Biochemist: The target is an actinomycete flavin reductase, the DIM6/NTAB family NADH-FMN oxidoreductase RutF: MTDGEALRDRVPGGPRIPRVPARDDDRAVEHTLFRSAFRQVASPVAVLLARTGRGGTRGITCTSAVSLSGRPPMLLVAVDDKTGMTATVRETGRFSVNFLAADRAAWAHAFSSRDQDLGELASVIVPGRTPVPTLAAGTSAVLECRTADVHRGGDHWILCGTVVHARFQADTEPLLYLGGSYGTFHSATGTAAPHEPPVPAVAGPASHPETPPDTQPQTQP

The starting design is a 64-residue minibinder: SSEEYLQSLLRFLRMLQRRLGAAIRSGRATEAQIQKIIREINQVLNHLDQFAREEAEERRRRGQ

Here is the predicted structure of the unmutated complex.
Amino acid sequence: MTDGEALRDRVPGGPRIPRVPARDDDRAVEHTLFRSAFRQVASPVAVLLARTGRGGTRGITCTSAVSLSGRPPMLLVAVDDKTGMTATVRETGRFSVNFLAADRAAWAHAFSSRDQDLGELASVIVPGRTPVPTLAAGTSAVLECRTADVHRGGDHWILCGTVVHARFQADTEPLLYLGGSYGTFHSATGTAAPHEPPVPAVAGPASHPETPPDTQPQTQP
Amino acid sequence: SSEEYLQSLLRFLRMLQRRLGAAIRSGRATEAQIQKIIREINQVLNHLDQFAREEAEERRRRGQ
Repeated sequence: MTDGEALRDRVPGGPRIPRVPARDDDRAVEHTLFRSAFRQVASPVAVLLARTGRGGTRGITCTSAVSLSGRPPMLLVAVDDKTGMTATVRETGRFSVNFLAADRAAWAHAFSSRDQDLGELASVIVPGRTPVPTLAAGTSAVLECRTADVHRGGDHWILCGTVVHARFQADTEPLLYLGGSYGTFHSATGTAAPHEPPVPAVAGPASHPETPPDTQPQTQP
Repeated sequence: SSEEYLQSLLRFLRMLQRRLGAAIRSGRATEAQIQKIIREINQVLNHLDQFAREEAEERRRRGQ
């Protein structure tokens, strides 16, 4: 007897409490199709850094960091359970998100490995304004976070962080990942970005591009 | 701490200045390699400028 069956049996004489409908066509897609679809989604490339219990630094490359909230200022990032980053972050309650500059694909590769190359990378890891390691350069933005929440998402953990310090370089081109390759941003001709960045309309539009609403023209100074 | 952060940025800046000088003296660095070091120097200078503004704002909050 399942939990749902037991719950139905606990309501005597009344109608069964309906379950959320299951649909026959609601199966998860095959893993290969899922990966193929995400090869079509451009993502910013970041390095997460956290202090370890012995005073060292753990770092991983991720393409899952997004803005979550404006008030309070928050981001989220999904990290693979196998990296050990979630355990490290739980110990310290802090992590940084270091969005890489376009000319730093080598750093993205280095932080994707369990055996990180410490050469040039060792000298670029510095303490932040808060007790968290950060990258001193090679970044378009650096966000220092206090962990606000941690949630399971399949084979990943979702880290939610309150942003307690930020620094950035407005004229630095970002590193993007698309289709198994690194690249950068090229503006569409005749389109200027808003001065204030938009809040995410849906948390992580990484699964498919959405058609923006165009029924309300926006006037800009 | 604020002092640790400042000293780490200054140490990194000094390392970049030495790296730039060595690249120029070698005669073997490409223009792209030299520009990469200069971009890093400019980023650190921008972070130092932000640090100075944050410290001045903190002094105003304390009534200084």

How does it sit?

Structural biologist: It lies against the target with two helices. On helix 1, Tyr5 rests on target Gly128, Arg129 and Arg167, while Phe12 covers target Ser123, Val124, Ala136 and Ala137. Helix 2 forms salt bridges with target Asp103 and Arg104 at one end and Arg129 at the other, with hydrogen bonds to the target's backbone in between. All these structures and binding outcomes come from computation, not experiment.

Biochemist: Call the best design so far the template. Does Glu4→Ala compromise binding relative to it?

Structural biologist: Yes, predicted binding suffers. Glu4, on helix 1, only grazes target Pro127, yet the alanine design has no reliable placement. That slim contact doesn't explain the loss.

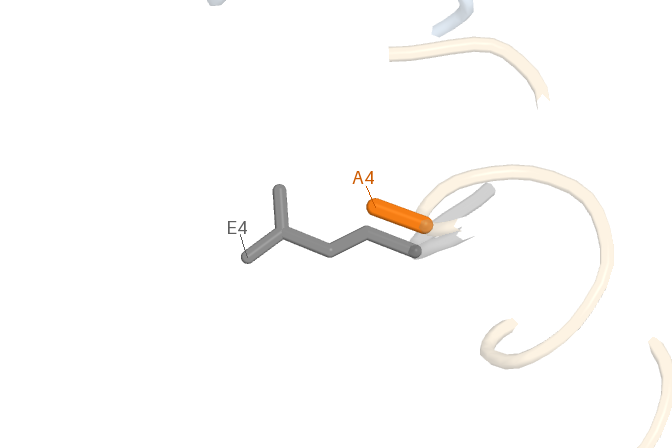
Glu4→Ala, with the old side chain gray and the new one orange; target residues, blue in close-ups, are too distant to appear here. The close-ups each come from a single predicted structure, whose polar contacts are dashed; some don't hold up in repeat predictions, and the text doesn't count them.

Biochemist: Will Glu40→Arg let the binder engage the target more strongly?

Structural biologist: No, less strongly, by prediction. Glu40, on helix 2, forms a salt bridge with target Arg104 and touches Ala137. With arginine, the binding mode becomes uncertain, plausibly because two positive charges now meet.

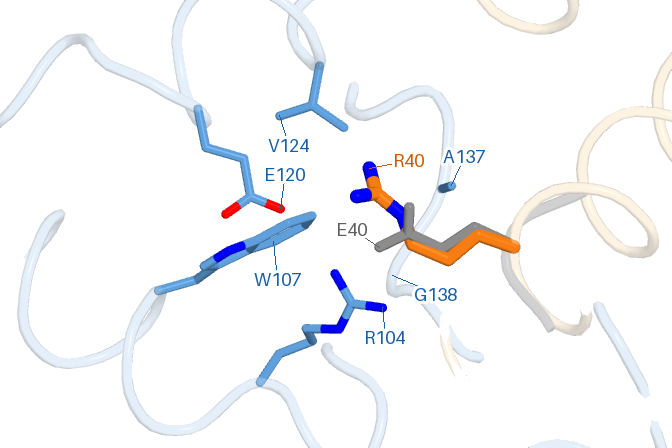
Glu40→Arg laid onto the earlier pose, with target Arg104, Trp107, Glu120 and Ala137.

Biochemist: Does Val44→Ala confer improved recognition of the target?

Structural biologist: No, modelled recognition worsens. Val44, on helix 2, lightly touches target Ala136 and Ala137, and the mutant has no convincing fit. Valine may fill space that alanine leaves empty.

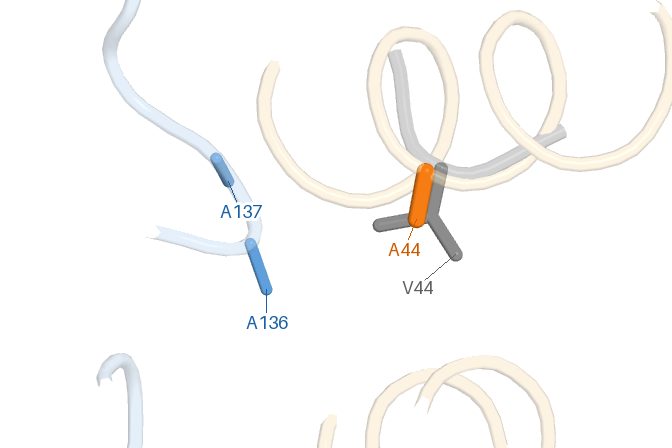
Val44→Ala beside target Ala136 and Ala137.

Biochemist: Does His47→Trp make this a weaker binder?

Structural biologist: No, a stronger one in the predictions, and it becomes the template. His47, on helix 2, leans on target Arg167. Tryptophan keeps that contact, reaches Phe168 and hydrogen-bonds to the backbone of Ala136. Its larger ring and NH donor seem to suit this site. Elsewhere, binder Gln43 gains a hydrogen bond to target Thr139, while binder Arg19 and Asn46 lose contact with target Glu120 and Gln169, respectively.

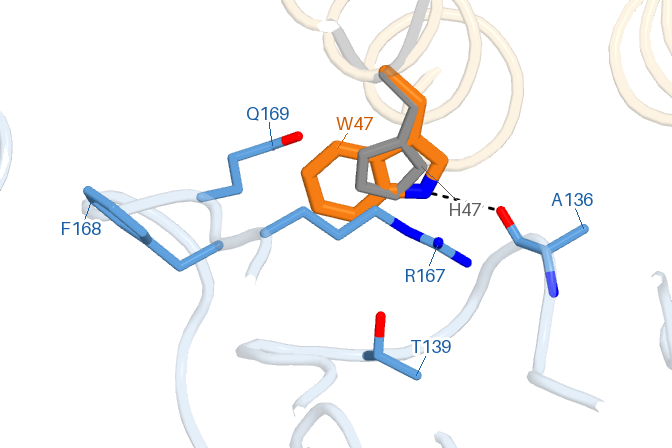
His47→Trp, with the old binder laid onto the new pose, among target Ala136, Arg167 and Phe168.

Biochemist: Would Glu54→Thr tighten or loosen the grip?

Structural biologist: It is predicted to loosen it greatly. Glu54, on helix 2, makes a salt bridge to target Arg129 and a hydrogen bond to His165. Threonine, short and neutral, probably can't replace these, and no dependable complex emerges.

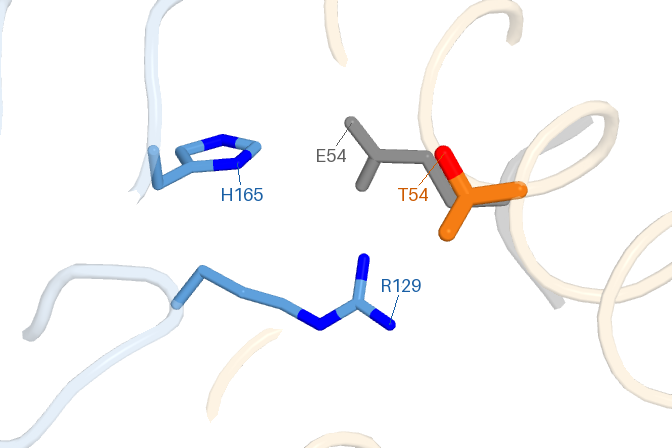
Glu54→Thr near target Arg129 and His165.

Biochemist: Would Asp49→Glu be a step backward?

Structural biologist: No, computed binding more or less stands still. Neither acid holds a lasting target contact from this helix 2 position. A tie leaves the template as it is.

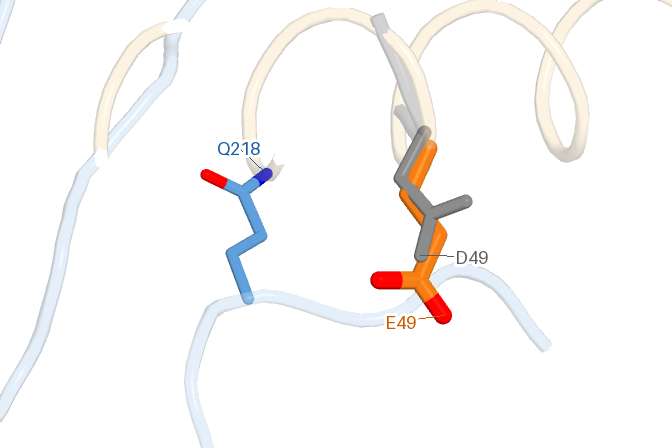
Asp49→Glu with target Gln218.

Biochemist: Does Glu54→Asp compromise binding relative to the template?

Structural biologist: Yes, it is expected to. Aspartate keeps the salt bridge to target Arg129 but loses the hydrogen bond to His165, and binder Gln43 loses its added bond to target Thr139. The setback is smaller than with threonine, suggesting that both charge and reach matter.

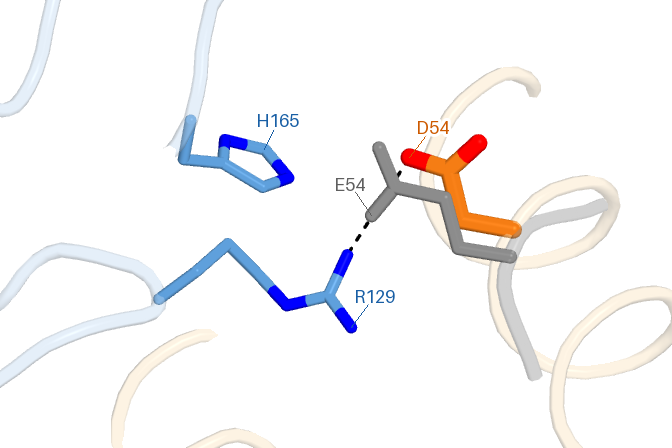
Glu54→Asp near target Arg129 and His165.

Biochemist: Will Met15→Ala let the binder engage more strongly?

Structural biologist: No, about as strongly, as modelled. Met15, on helix 1, just brushes target Ser123. Alanine makes no persistent contact, but there is apparently little to lose.

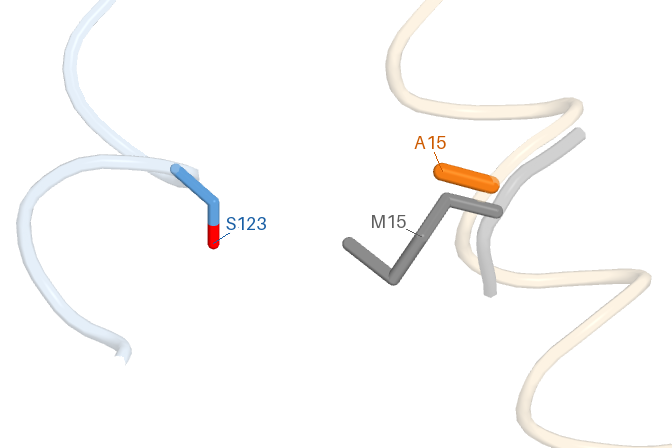
Met15→Ala beside target Ser123.

Biochemist: Does Asn42→Thr improve recognition?

Structural biologist: No, predicted recognition is unaffected. Both small polar side chains merely skim target Gln169 from helix 2.

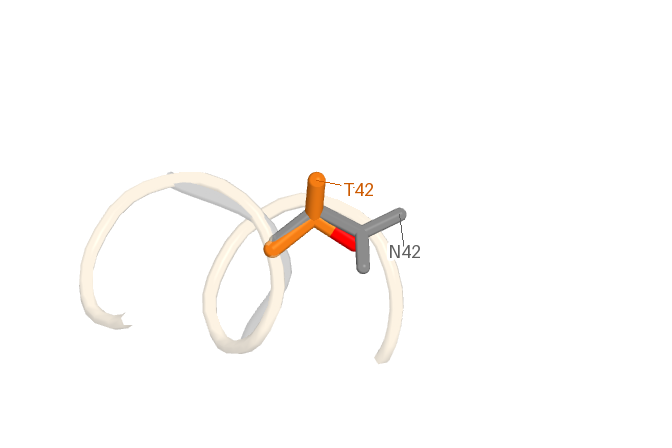
Asn42→Thr, with no target residue near enough to draw.

Biochemist: Does Leu48→Tyr weaken the binder?

Structural biologist: Yes, predicted binding is far weaker. Leu48, on helix 2, has no stable target contact, yet the tyrosine design can't be placed with confidence. Interface contacts don't explain this; perhaps the bulkier, more polar ring disturbs the binder's own packing.

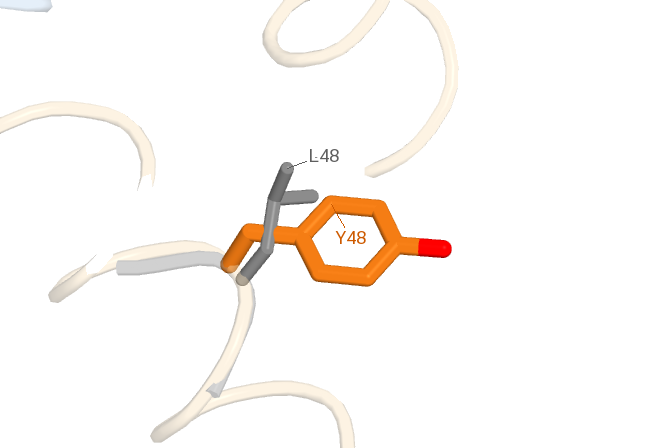
Leu48→Tyr laid onto the earlier pose, with no target residue near enough to draw.

Biochemist: Would Asp49→His tighten or loosen the grip?

Structural biologist: Neither, the predictions suggest. Histidine, like aspartate, finds no regular partner on the target. Binder Trp47 picks up packing against target Gln169, without evident benefit.

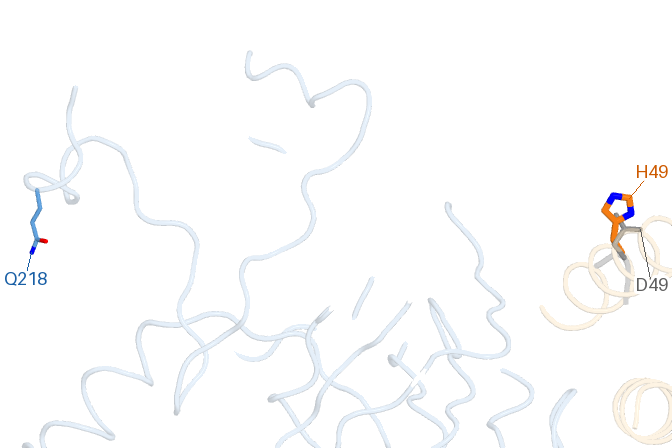
Asp49→His with target Gln218.

Biochemist: Would Arg53→Gln be a step backward?

Structural biologist: No, more like standing still in the model. Neither residue engages the target consistently from this spot on helix 2, so the charge looks dispensable.

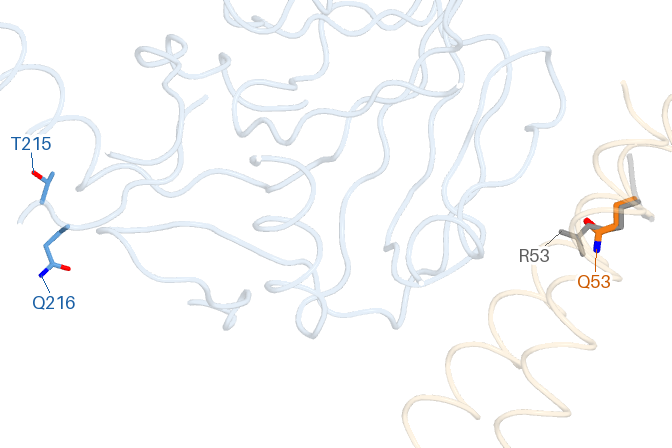
Arg53→Gln with target Thr215 and Gln216.

Biochemist: Does Glu40→Asp compromise binding?

Structural biologist: No, it's a large predicted improvement, and Asp40 joins Trp47 in the template. Aspartate keeps the salt bridge to target Arg104 and the contact with Ala137, though it no longer packs against Arg104. The shorter acid may hold the charge pair with less strain, but the contacts alone don't account for so large a gain.

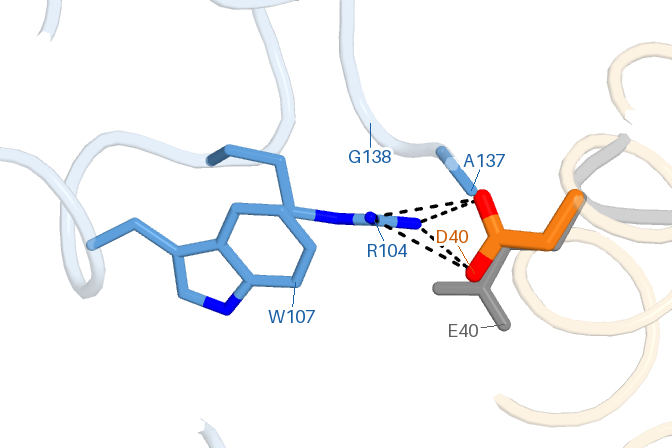
Glu40→Asp among target Arg104, Trp107, Ala137 and Gly138.

Biochemist: Will Ser8→Gly let the binder engage more strongly?

Structural biologist: No, computed binding is about as strong. Ser8, on helix 1, sits against target Val126 and Pro127, which glycine hardly reaches. Binder Glu4 settles onto that proline, possibly compensating.

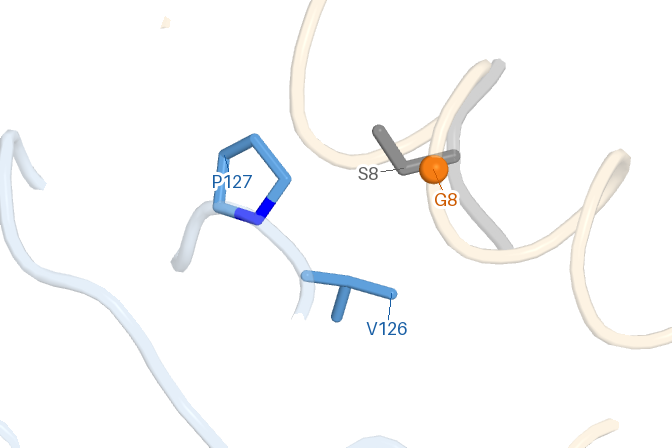
Ser8→Gly beside target Val126 and Pro127.

Biochemist: Does Lys36→Gln confer better recognition?

Structural biologist: No, modelled recognition stays level. Lys36, on helix 2, lies against target Asp103 and Arg104, close to the latter's like charge. Glutamine removes that repulsion, keeps the packing and hydrogen-bonds to both. The tidier contacts bring no clear advantage, so Lys36 stays.

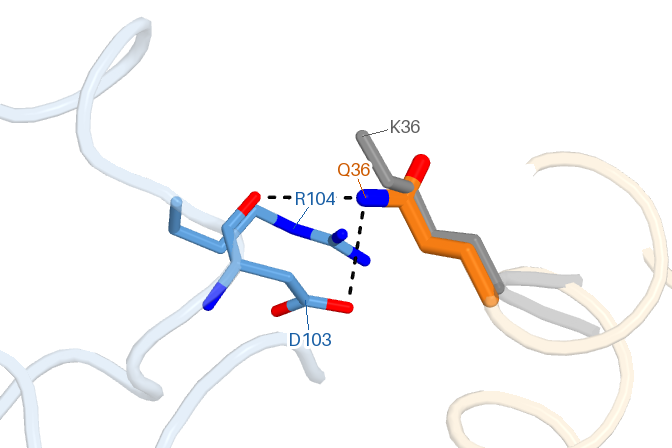
Lys36→Gln beside target Asp103 and Arg104.

Biochemist: Does Phe12→Val make it a weaker binder?

Structural biologist: No, it is predicted to be stronger, and Val12 enters the template. Valine keeps target Val124 and Ala136 while giving up Ser123 and Ala137. Binder Met15 now rests on target Ser123, and binder Lys36 trades packing on target Asp103 for a salt bridge with Glu120, although binder Asp40 also nears that acid. A smaller hydrophobic side chain may let the helices settle more comfortably.

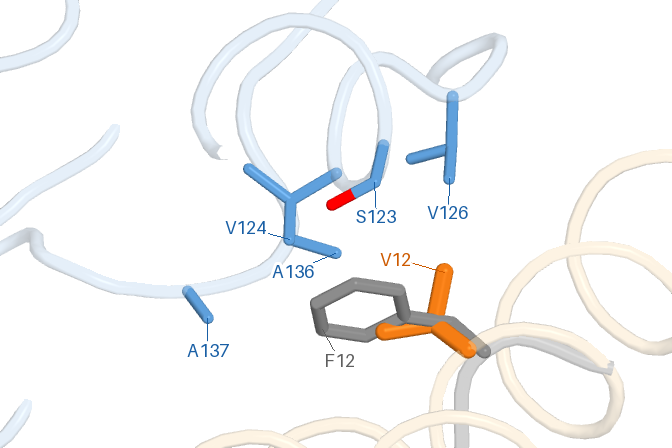
Phe12→Val among target Ser123, Val124, Val126, Ala136 and Ala137.

Biochemist: On this template, would Glu4→Ala tighten or loosen the grip?

Structural biologist: Likely neither, by prediction. Glu4 now lies against target Pro127, and alanine scarcely meets it. The same mutation hurts the starting design, so its effect seems to depend on the rest of the binder, in a way these contacts don't reveal.

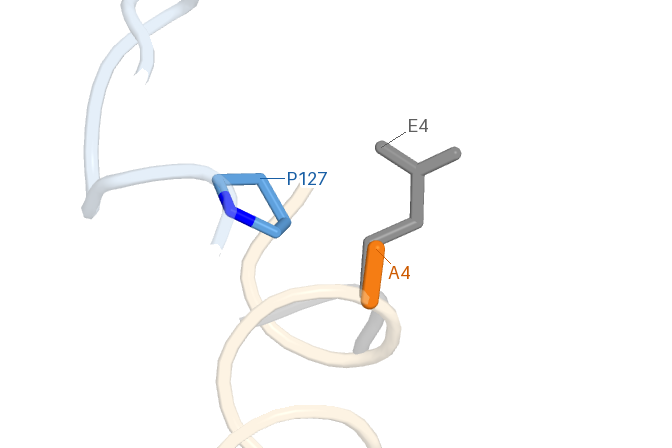
Glu4→Ala beside target Pro127.

Biochemist: Would Val44→Trp be a step backward?

Structural biologist: Yes, expected binding worsens sharply. Val44 makes glancing contact with target Ala136, and tryptophan leaves no trustworthy bound arrangement. Since alanine also loses ground, the space probably suits a medium-sized side chain.

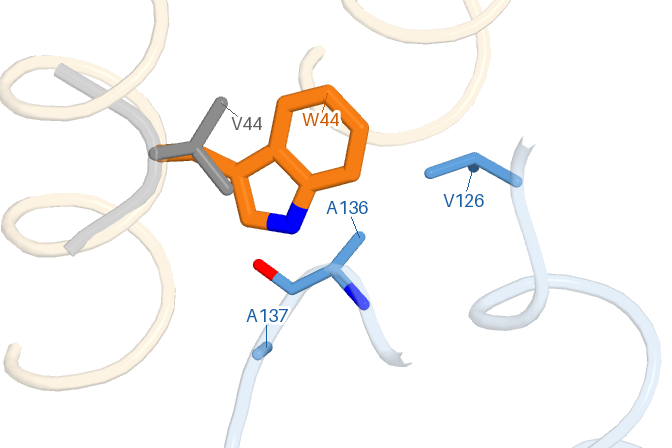
Val44→Trp near target Val126, Ala136 and Ala137.

Biochemist: Which design comes out best overall?

Structural biologist: The one carrying Phe12→Val + Glu40→Asp + His47→Trp. It has a confidently modelled interface and is predicted to bind far better than the start.

Its sequence is: SSEEYLQSLLRVLRMLQRRLGAAIRSGRATEAQIQKIIRDINQVLNWLDQFAREEAEERRRRGQ

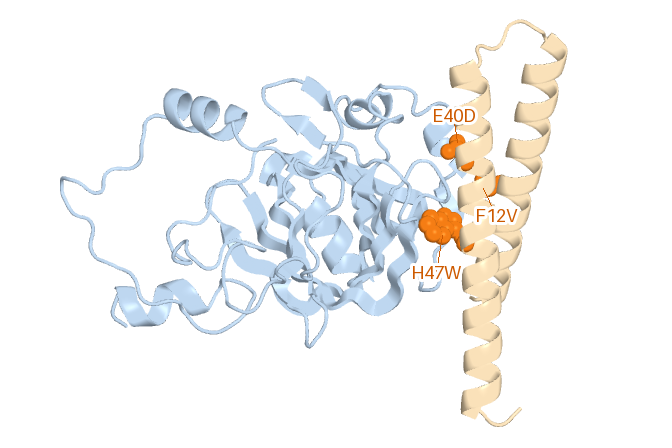
The final complex, with the target pale blue, the binder pale orange, and binder Val12, Asp40 and Trp47 as orange spheres.

Biochemist: So what does this target want from a binder?

Structural biologist: The predictions favor acids of particular lengths toward both ends of helix 2: a short Asp40 for target Arg104, and a longer Glu54 for target Arg129 and His165. Between them, they favor Trp47, which combines broad packing with a hydrogen bond to the backbone of target Ala136. On helix 1, compact Val12 does better than phenylalanine against target Val124 and Ala136.

Other binder residues contribute contacts, though no mutation tests them. The amides of Gln43, Asn46 and Gln50 bond to the target's backbone, Tyr5 lies on target Arg129 and Arg167, and binder Arg19, Arg39 and Glu55 pair with target Glu120, Asp103 and Arg129, respectively.

The predictions disfavor arginine at binder position 40, shorter side chains at 54, a much smaller or larger residue at 44, and tyrosine in place of Leu48. Positions 8, 15, 36, 42, 49 and 53 tolerate the mutations tried, but gain nothing clear from them.